# Reviewing a minibinder against an Aliamphritea gamma-glutamylcyclotransferase family protein

The binder covers a surface made mostly of beta strands, where hydrophobic side chains lie among charged and polar ones. This surface belongs to a gamma-glutamylcyclotransferase family protein from Aliamphritea, and the sequence may be just one domain of it. Every structure and effect described here is computed, and none is measured.

Target sequence: MSTNIFVYGVLQYDELVQQLTGNTFQKVSAELLNHQRLTLHMEGWSDLGVVIPSPDSLVQGTILLEVDDAALAVLDDFEEADTGLYMRKLAIIRLENGQEAQVSVYAGTQKAREHLDGEWDEQAFVSKHYATYKDEIIPKFLKERALRLAEQSDAEE

Starting design, an 89-residue minibinder: MTEEEAFDALIEILGDSEALVDLITAALEQAKTSAEKQEVWDIFWRAFERIAEEEGPEYSGEEKFQVEMDRISTASWDRYEERKRAREQ

The binder meets the target with helices 3 and 4. Each step makes its substitutions in the current lead, the best design so far, and is judged against it.

## Step 1: Asp42Ser

Asp42Ser ranks lower. Asp42, on helix 3, forms a salt bridge with the target's Lys89, whereas the serine variant cannot be docked reliably. Serine is shorter and uncharged, so losing the ion pair is the likely cause.

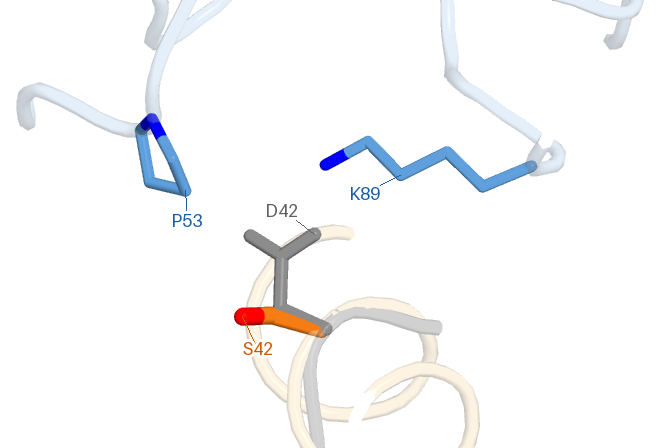
Asp42Ser overlaid on the earlier pose near Pro53 and Lys89, with the old side chain gray, the new one orange and target residues blue. Dashes in these pictures mark polar contacts in a single prediction; only those that persist from model to model count as bonds in the text.

## Step 2: Trp45Leu

Trp45Leu ranks about level, and the starting design stays. On helix 3, tryptophan spreads across the target's Met87, Lys89 and Ala107 through Thr109, while leucine reaches only Met87 and Lys89. The binder shifts, and its Gln66 now meets the target's Arg88, which may offset the smaller footprint.

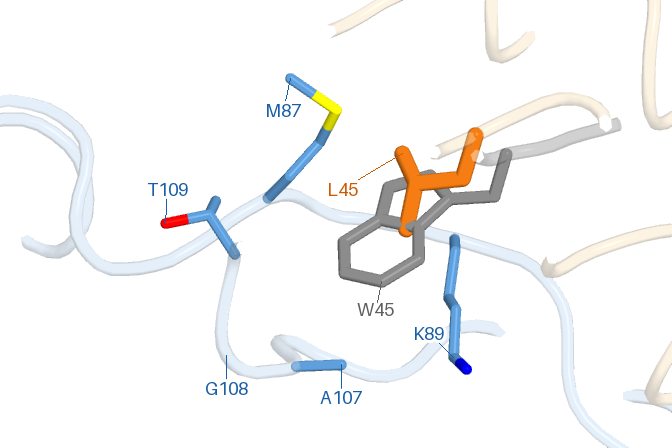
Trp45Leu with target residues Met87, Lys89 and Ala107 through Thr109.

## Step 3: Glu49Ala and Ser73Leu

With Glu49Ala and Ser73Leu together, the design is predicted to bind worse. Glu49, on helix 3, had touched the target's Thr109 and hydrogen-bonded to the Gln110 backbone, while Ser73, on helix 4, lay against the target's Leu90. The variant has no dependable placement. Alanine cannot make that bond and leucine may crowd Leu90, but the effects cannot be separated.

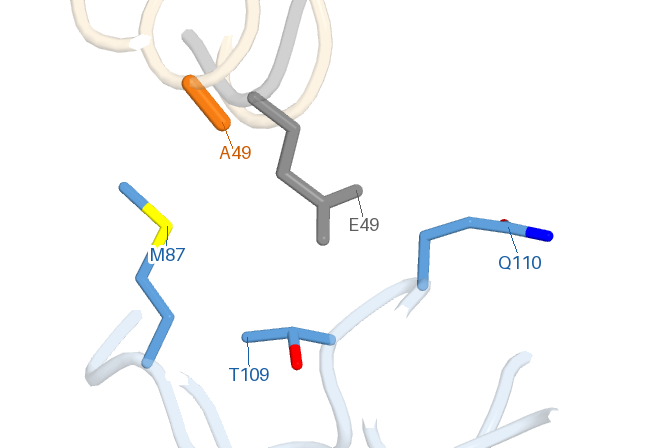
Glu49Ala overlaid on the earlier pose near the target's Met87, Thr109 and Gln110.

## Step 4: Trp45Tyr

Trp45Tyr improves the modelled interface and becomes the current lead. Tyrosine keeps the target's Met87 and Lys89 but gives up Ala107 through Thr109, and the binder's Trp41 gains contact with the target's Gln102. Leucine covered the same residues without improvement, so a compact aromatic ring or its hydroxyl may be what suits this spot.

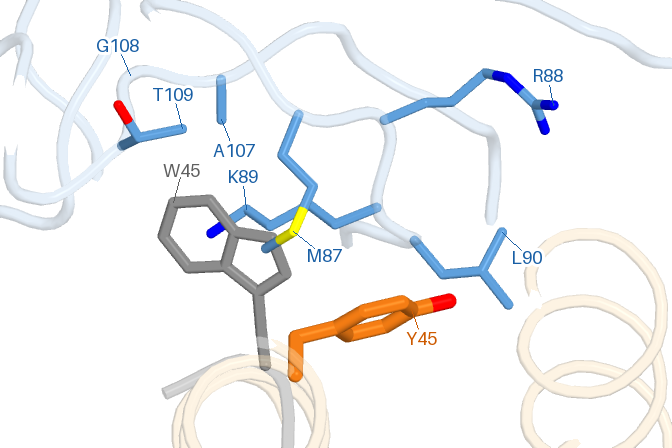
Trp45Tyr with target residues Met87 through Leu90 and Ala107 through Thr109.

## Step 5: Asp70Ala

Asp70Ala is less likely to bind, by the model. The salt bridge from helix 4 to the target's Arg88 dwindles to a glancing contact. The binder's Lys37 and Trp41 also lose the target's Ile92 and Gln102, respectively, suggesting that this ion pair helps seat the wider interface.

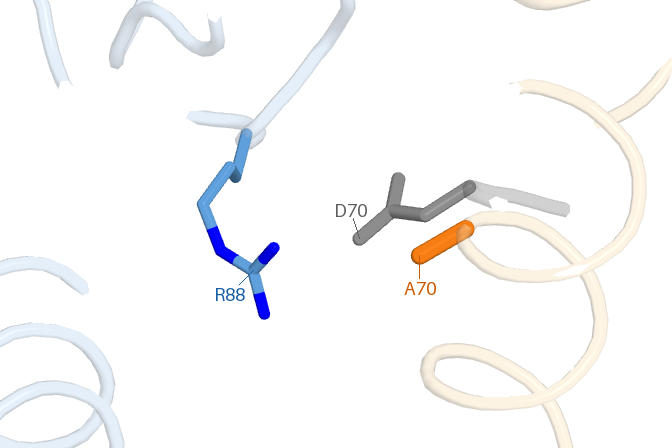
Asp70Ala with the target's Arg88.

## Step 6: Thr74Tyr

Thr74Tyr ranks far lower. Threonine, on helix 4, hydrogen-bonds to the target's Gln102, but with tyrosine the model finds no convincing complex. The ring is probably too bulky here, and the lost bond may add to the cost.

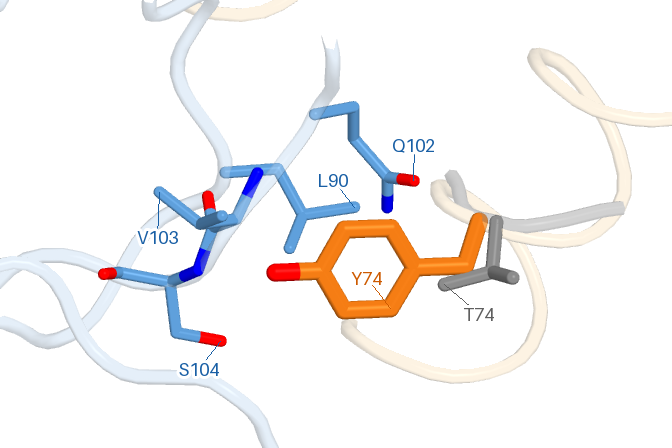
Thr74Tyr overlaid on the earlier pose near the target's Leu90, Gln102, Val103 and Ser104.

## Step 7: Lys37Arg

The modelled interface deteriorates with Lys37Arg. Lysine, on helix 3, rests against the target's Ile92, whereas arginine forms a salt bridge with its Glu100. The binder's Asp42 also picks up the target's Pro53. An ion pair exposed to water often contributes little, and these gains apparently fail to replace the nonpolar contact.

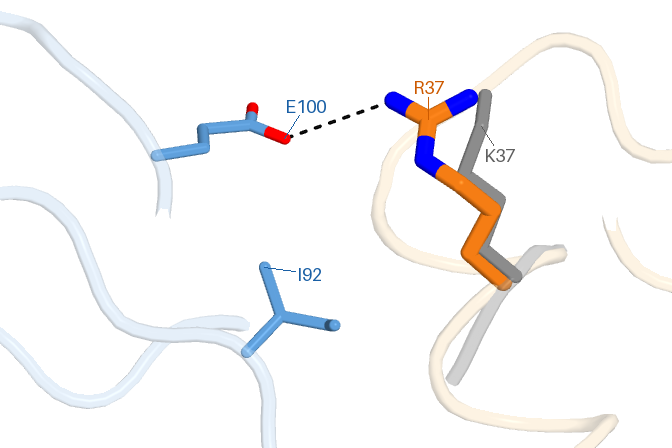
Lys37Arg with the target's Ile92 and Glu100.

## Step 8: Tyr45Arg

Tyr45Arg is predicted to bind much worse. Where tyrosine lay over the target's Met87 and Lys89, arginine leaves the binding arrangement uncertain. A positive charge is plausibly unwelcome so near Lys89 and Arg88.

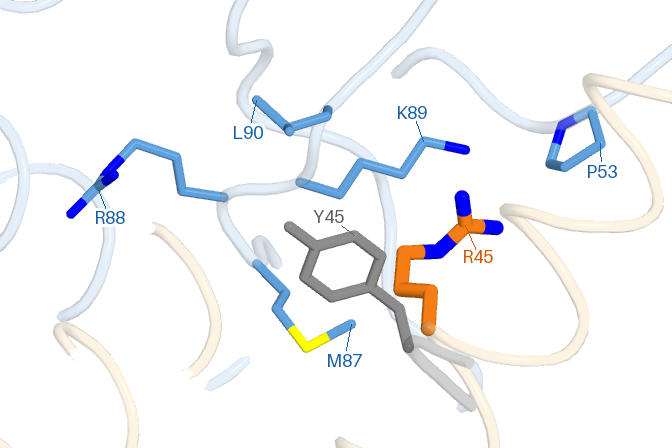
Tyr45Arg overlaid on the earlier pose near the target's Pro53 and Met87 through Leu90.

## Step 9: Ser73Gly

Ser73Gly ranks higher and is carried forward. Serine sat against the target's Leu90, while glycine only grazes Leu90 and Gln102. The binder's Tyr45 now touches Leu90, and in this lead it also hydrogen-bonds to that residue's backbone. Glycine usually destabilizes a helix, but the space it frees may let the surfaces fit more closely.

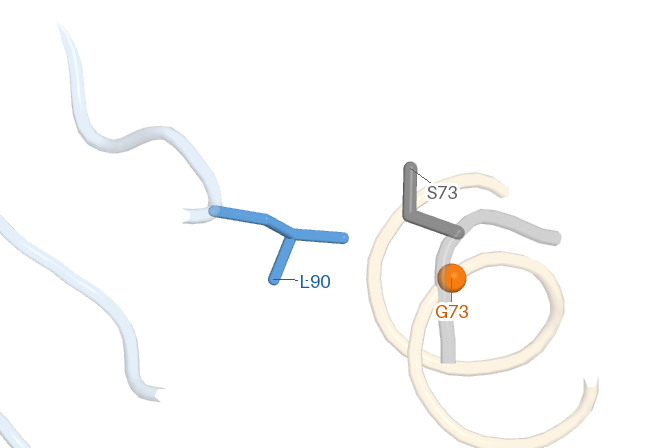
Ser73Gly with the target's Leu90.

## Step 10: Ser34Lys and Tyr45Met

Combining Ser34Lys and Tyr45Met makes binding far less likely, by the model. Ser34, on helix 3, had hydrogen-bonded to the target's Asn34, and Tyr45 to the Leu90 backbone. No trustworthy pose emerges. Lysine is much longer than serine, and methionine lacks both ring and hydroxyl, so either could be responsible.

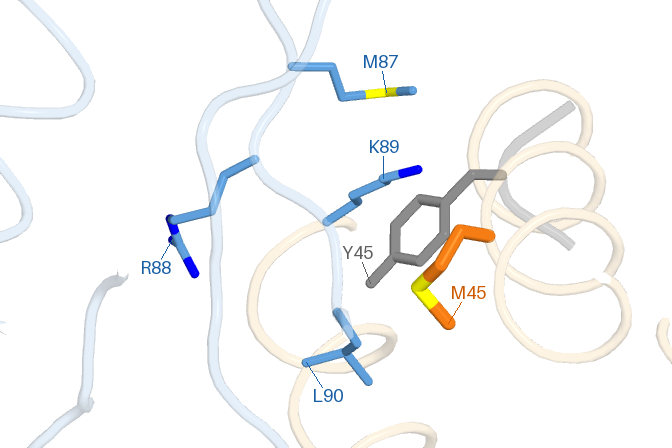
Tyr45Met overlaid on the earlier pose near the target's Met87 through Leu90.

## Step 11: Tyr45Trp

Tyr45Trp ranks lower. Tryptophan keeps the target's Met87 and Lys89 and adds Arg88, but loses both the contact with Leu90 and the bond to its backbone. This suggests that the tyrosine hydroxyl is worth more than extra ring surface.

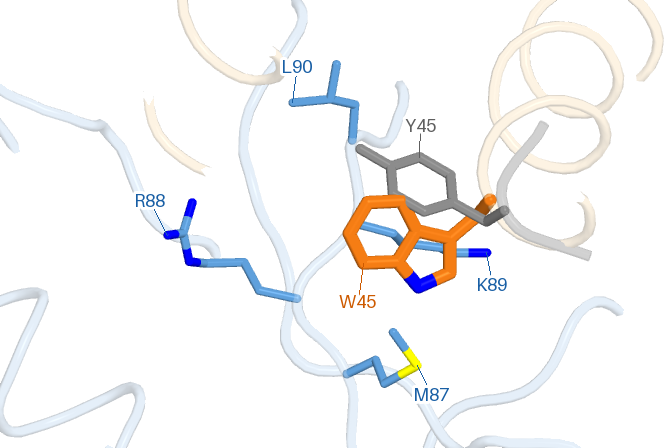
Tyr45Trp with target residues Met87 through Leu90.

## Step 12: Glu49Asp

Glu49Asp is predicted to bind worse. Glutamate touches the target's Met87 and hydrogen-bonds to both the backbone and side chain of Gln110, while aspartate retains only Met87. The charge is unchanged, so the shorter reach is the probable cause.

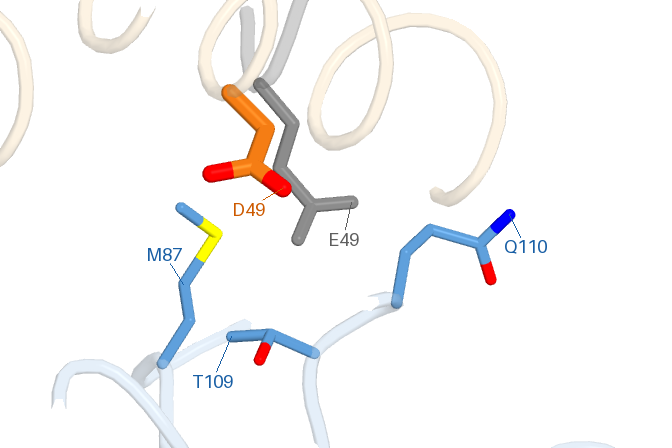
Glu49Asp with the target's Met87, Thr109 and Gln110.

## Step 13: Ser34Glu

With Ser34Glu, the modelled interface deteriorates sharply. The serine that hydrogen-bonded to the target's Asn34 is gone, and the variant cannot be placed with confidence. Both long, charged replacements tried here appear in much poorer designs, hinting at a need for a small polar residue, although only glutamate is tested alone.

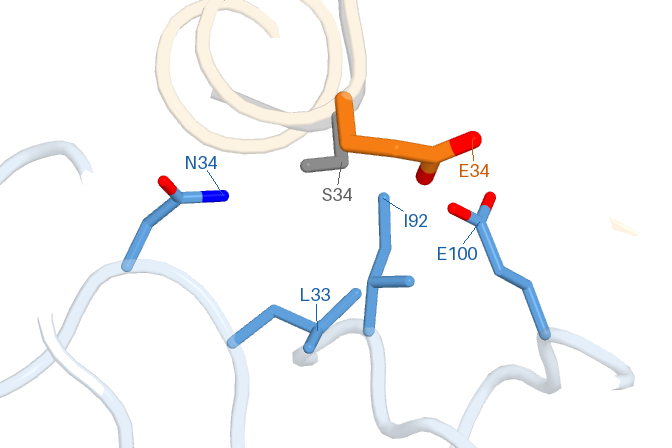
Ser34Glu overlaid on the earlier pose near the target's Leu33, Asn34, Ile92 and Glu100.

## Step 14: Glu55Leu and Asp78Arg

Glu55Leu with Asp78Arg ranks higher, and both enter the current lead. Neither position, on helices 3 and 4 respectively, contacts the target consistently before or after, so the contacts do not explain the gain. The pair makes the binder less negative and might affect its helices, but neither substitution can be credited alone.

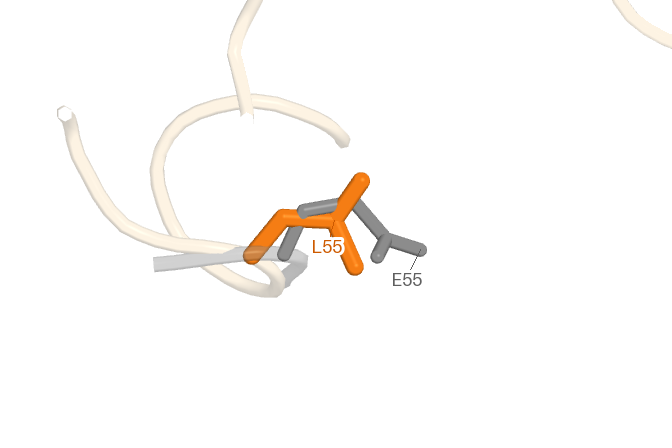
Glu55Leu, with no target residue near enough to draw.

## Step 15: Tyr45Trp and Lys64Ala

Predicted binding is much worse with Tyr45Trp and Lys64Ala. Tryptophan still covers the target's Met87 and Lys89 but lacks the bond to the Leu90 backbone, and the binder's Glu49 loses its hold on the target's Thr109 and Gln110. Position 64, on helix 4, has no lasting target contact with either side chain, and its contribution is unclear.

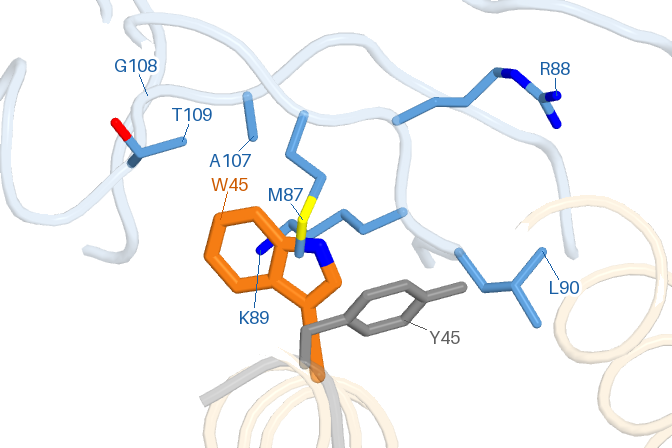
Tyr45Trp with target residues Met87 through Leu90 and Ala107 through Thr109.

## Step 16: Tyr45Trp

Tyr45Trp alone ranks far below the current lead. Again the target's Met87 and Lys89 stay covered while the bond to Leu90 disappears, so a large drop does not require Lys64Ala. The contacts do not show why the penalty exceeds that in step 11.

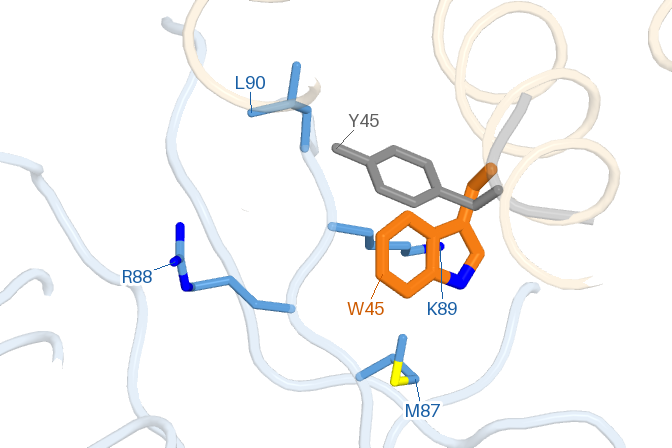
Tyr45Trp with the target's Met87, Arg88, Lys89 and Leu90.

## Step 17: Tyr45Trp and Ser60Gly

Pairing Tyr45Trp with Ser60Gly leaves the design far less likely to bind, by the model. Tryptophan shows the same contacts and the same missing bond. Position 60 lies in a binder loop and does not steadily engage the target as serine or glycine. The tryptophan could account for the loss, and glycine offers no evident rescue.

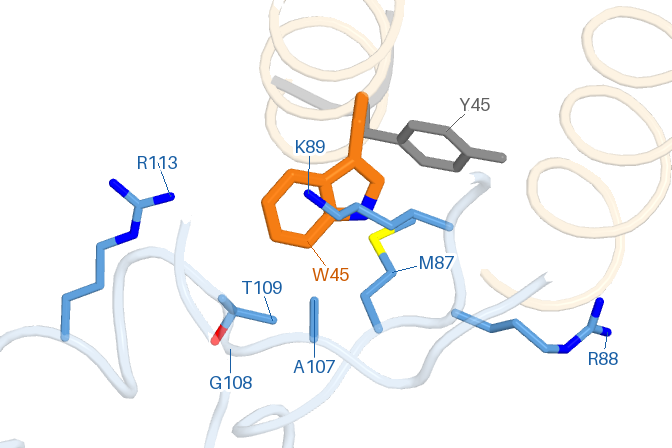
Tyr45Trp with target residues Met87 through Lys89, Ala107 through Thr109, and Arg113.

## The resulting design

The best design comes from step 14 and carries Trp45Tyr, Glu55Leu, Ser73Gly and Asp78Arg. It ranks far higher than the start, and its interface is predicted with confidence.

Final sequence: MTEEEAFDALIEILGDSEALVDLITAALEQAKTSAEKQEVWDIFYRAFERIAEELGPEYSGEEKFQVEMDRIGTASWRRYEERKRAREQ

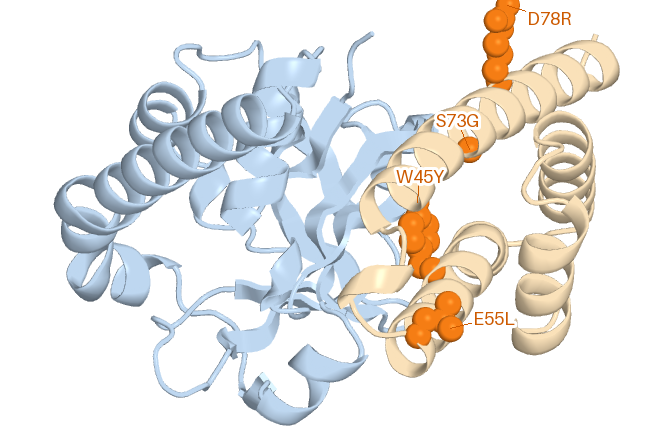
The whole final complex, with the target pale blue, the binder pale orange and side chains that differ from the start as orange spheres.

## What this target wants from a binder

The predictions favor aromatic cover over the target's strands. Tyrosine is the best residue tried at binder position 45, where it lies over Met87 and Lys89 and bonds to the Leu90 backbone. The binder's Trp41 and Trp77 cover the target's Ile92 and Gln102, Phe48 covers Met87, and Gln38 bonds to the backbone of Leu90 and Ile92, although these positions are never varied.

Around that core, the model favors acidic partners for the target's basic residues: Asp42 for Lys89 and Asp70 for Arg88. It also prefers a glutamate at binder position 49, long enough to reach Gln110, a lysine at 37 against Ile92, a small serine at 34 facing Asn34, and glycine at 73 opposite Leu90. Leu55 and Arg78 are favored only as a pair, for reasons unknown.

The predictions argue against removing either aspartate, shortening Glu49, placing a bulky ring at 74 or a long charged side chain at 34, and using arginine at 37 or 45. They also consistently disfavor tryptophan in place of Tyr45.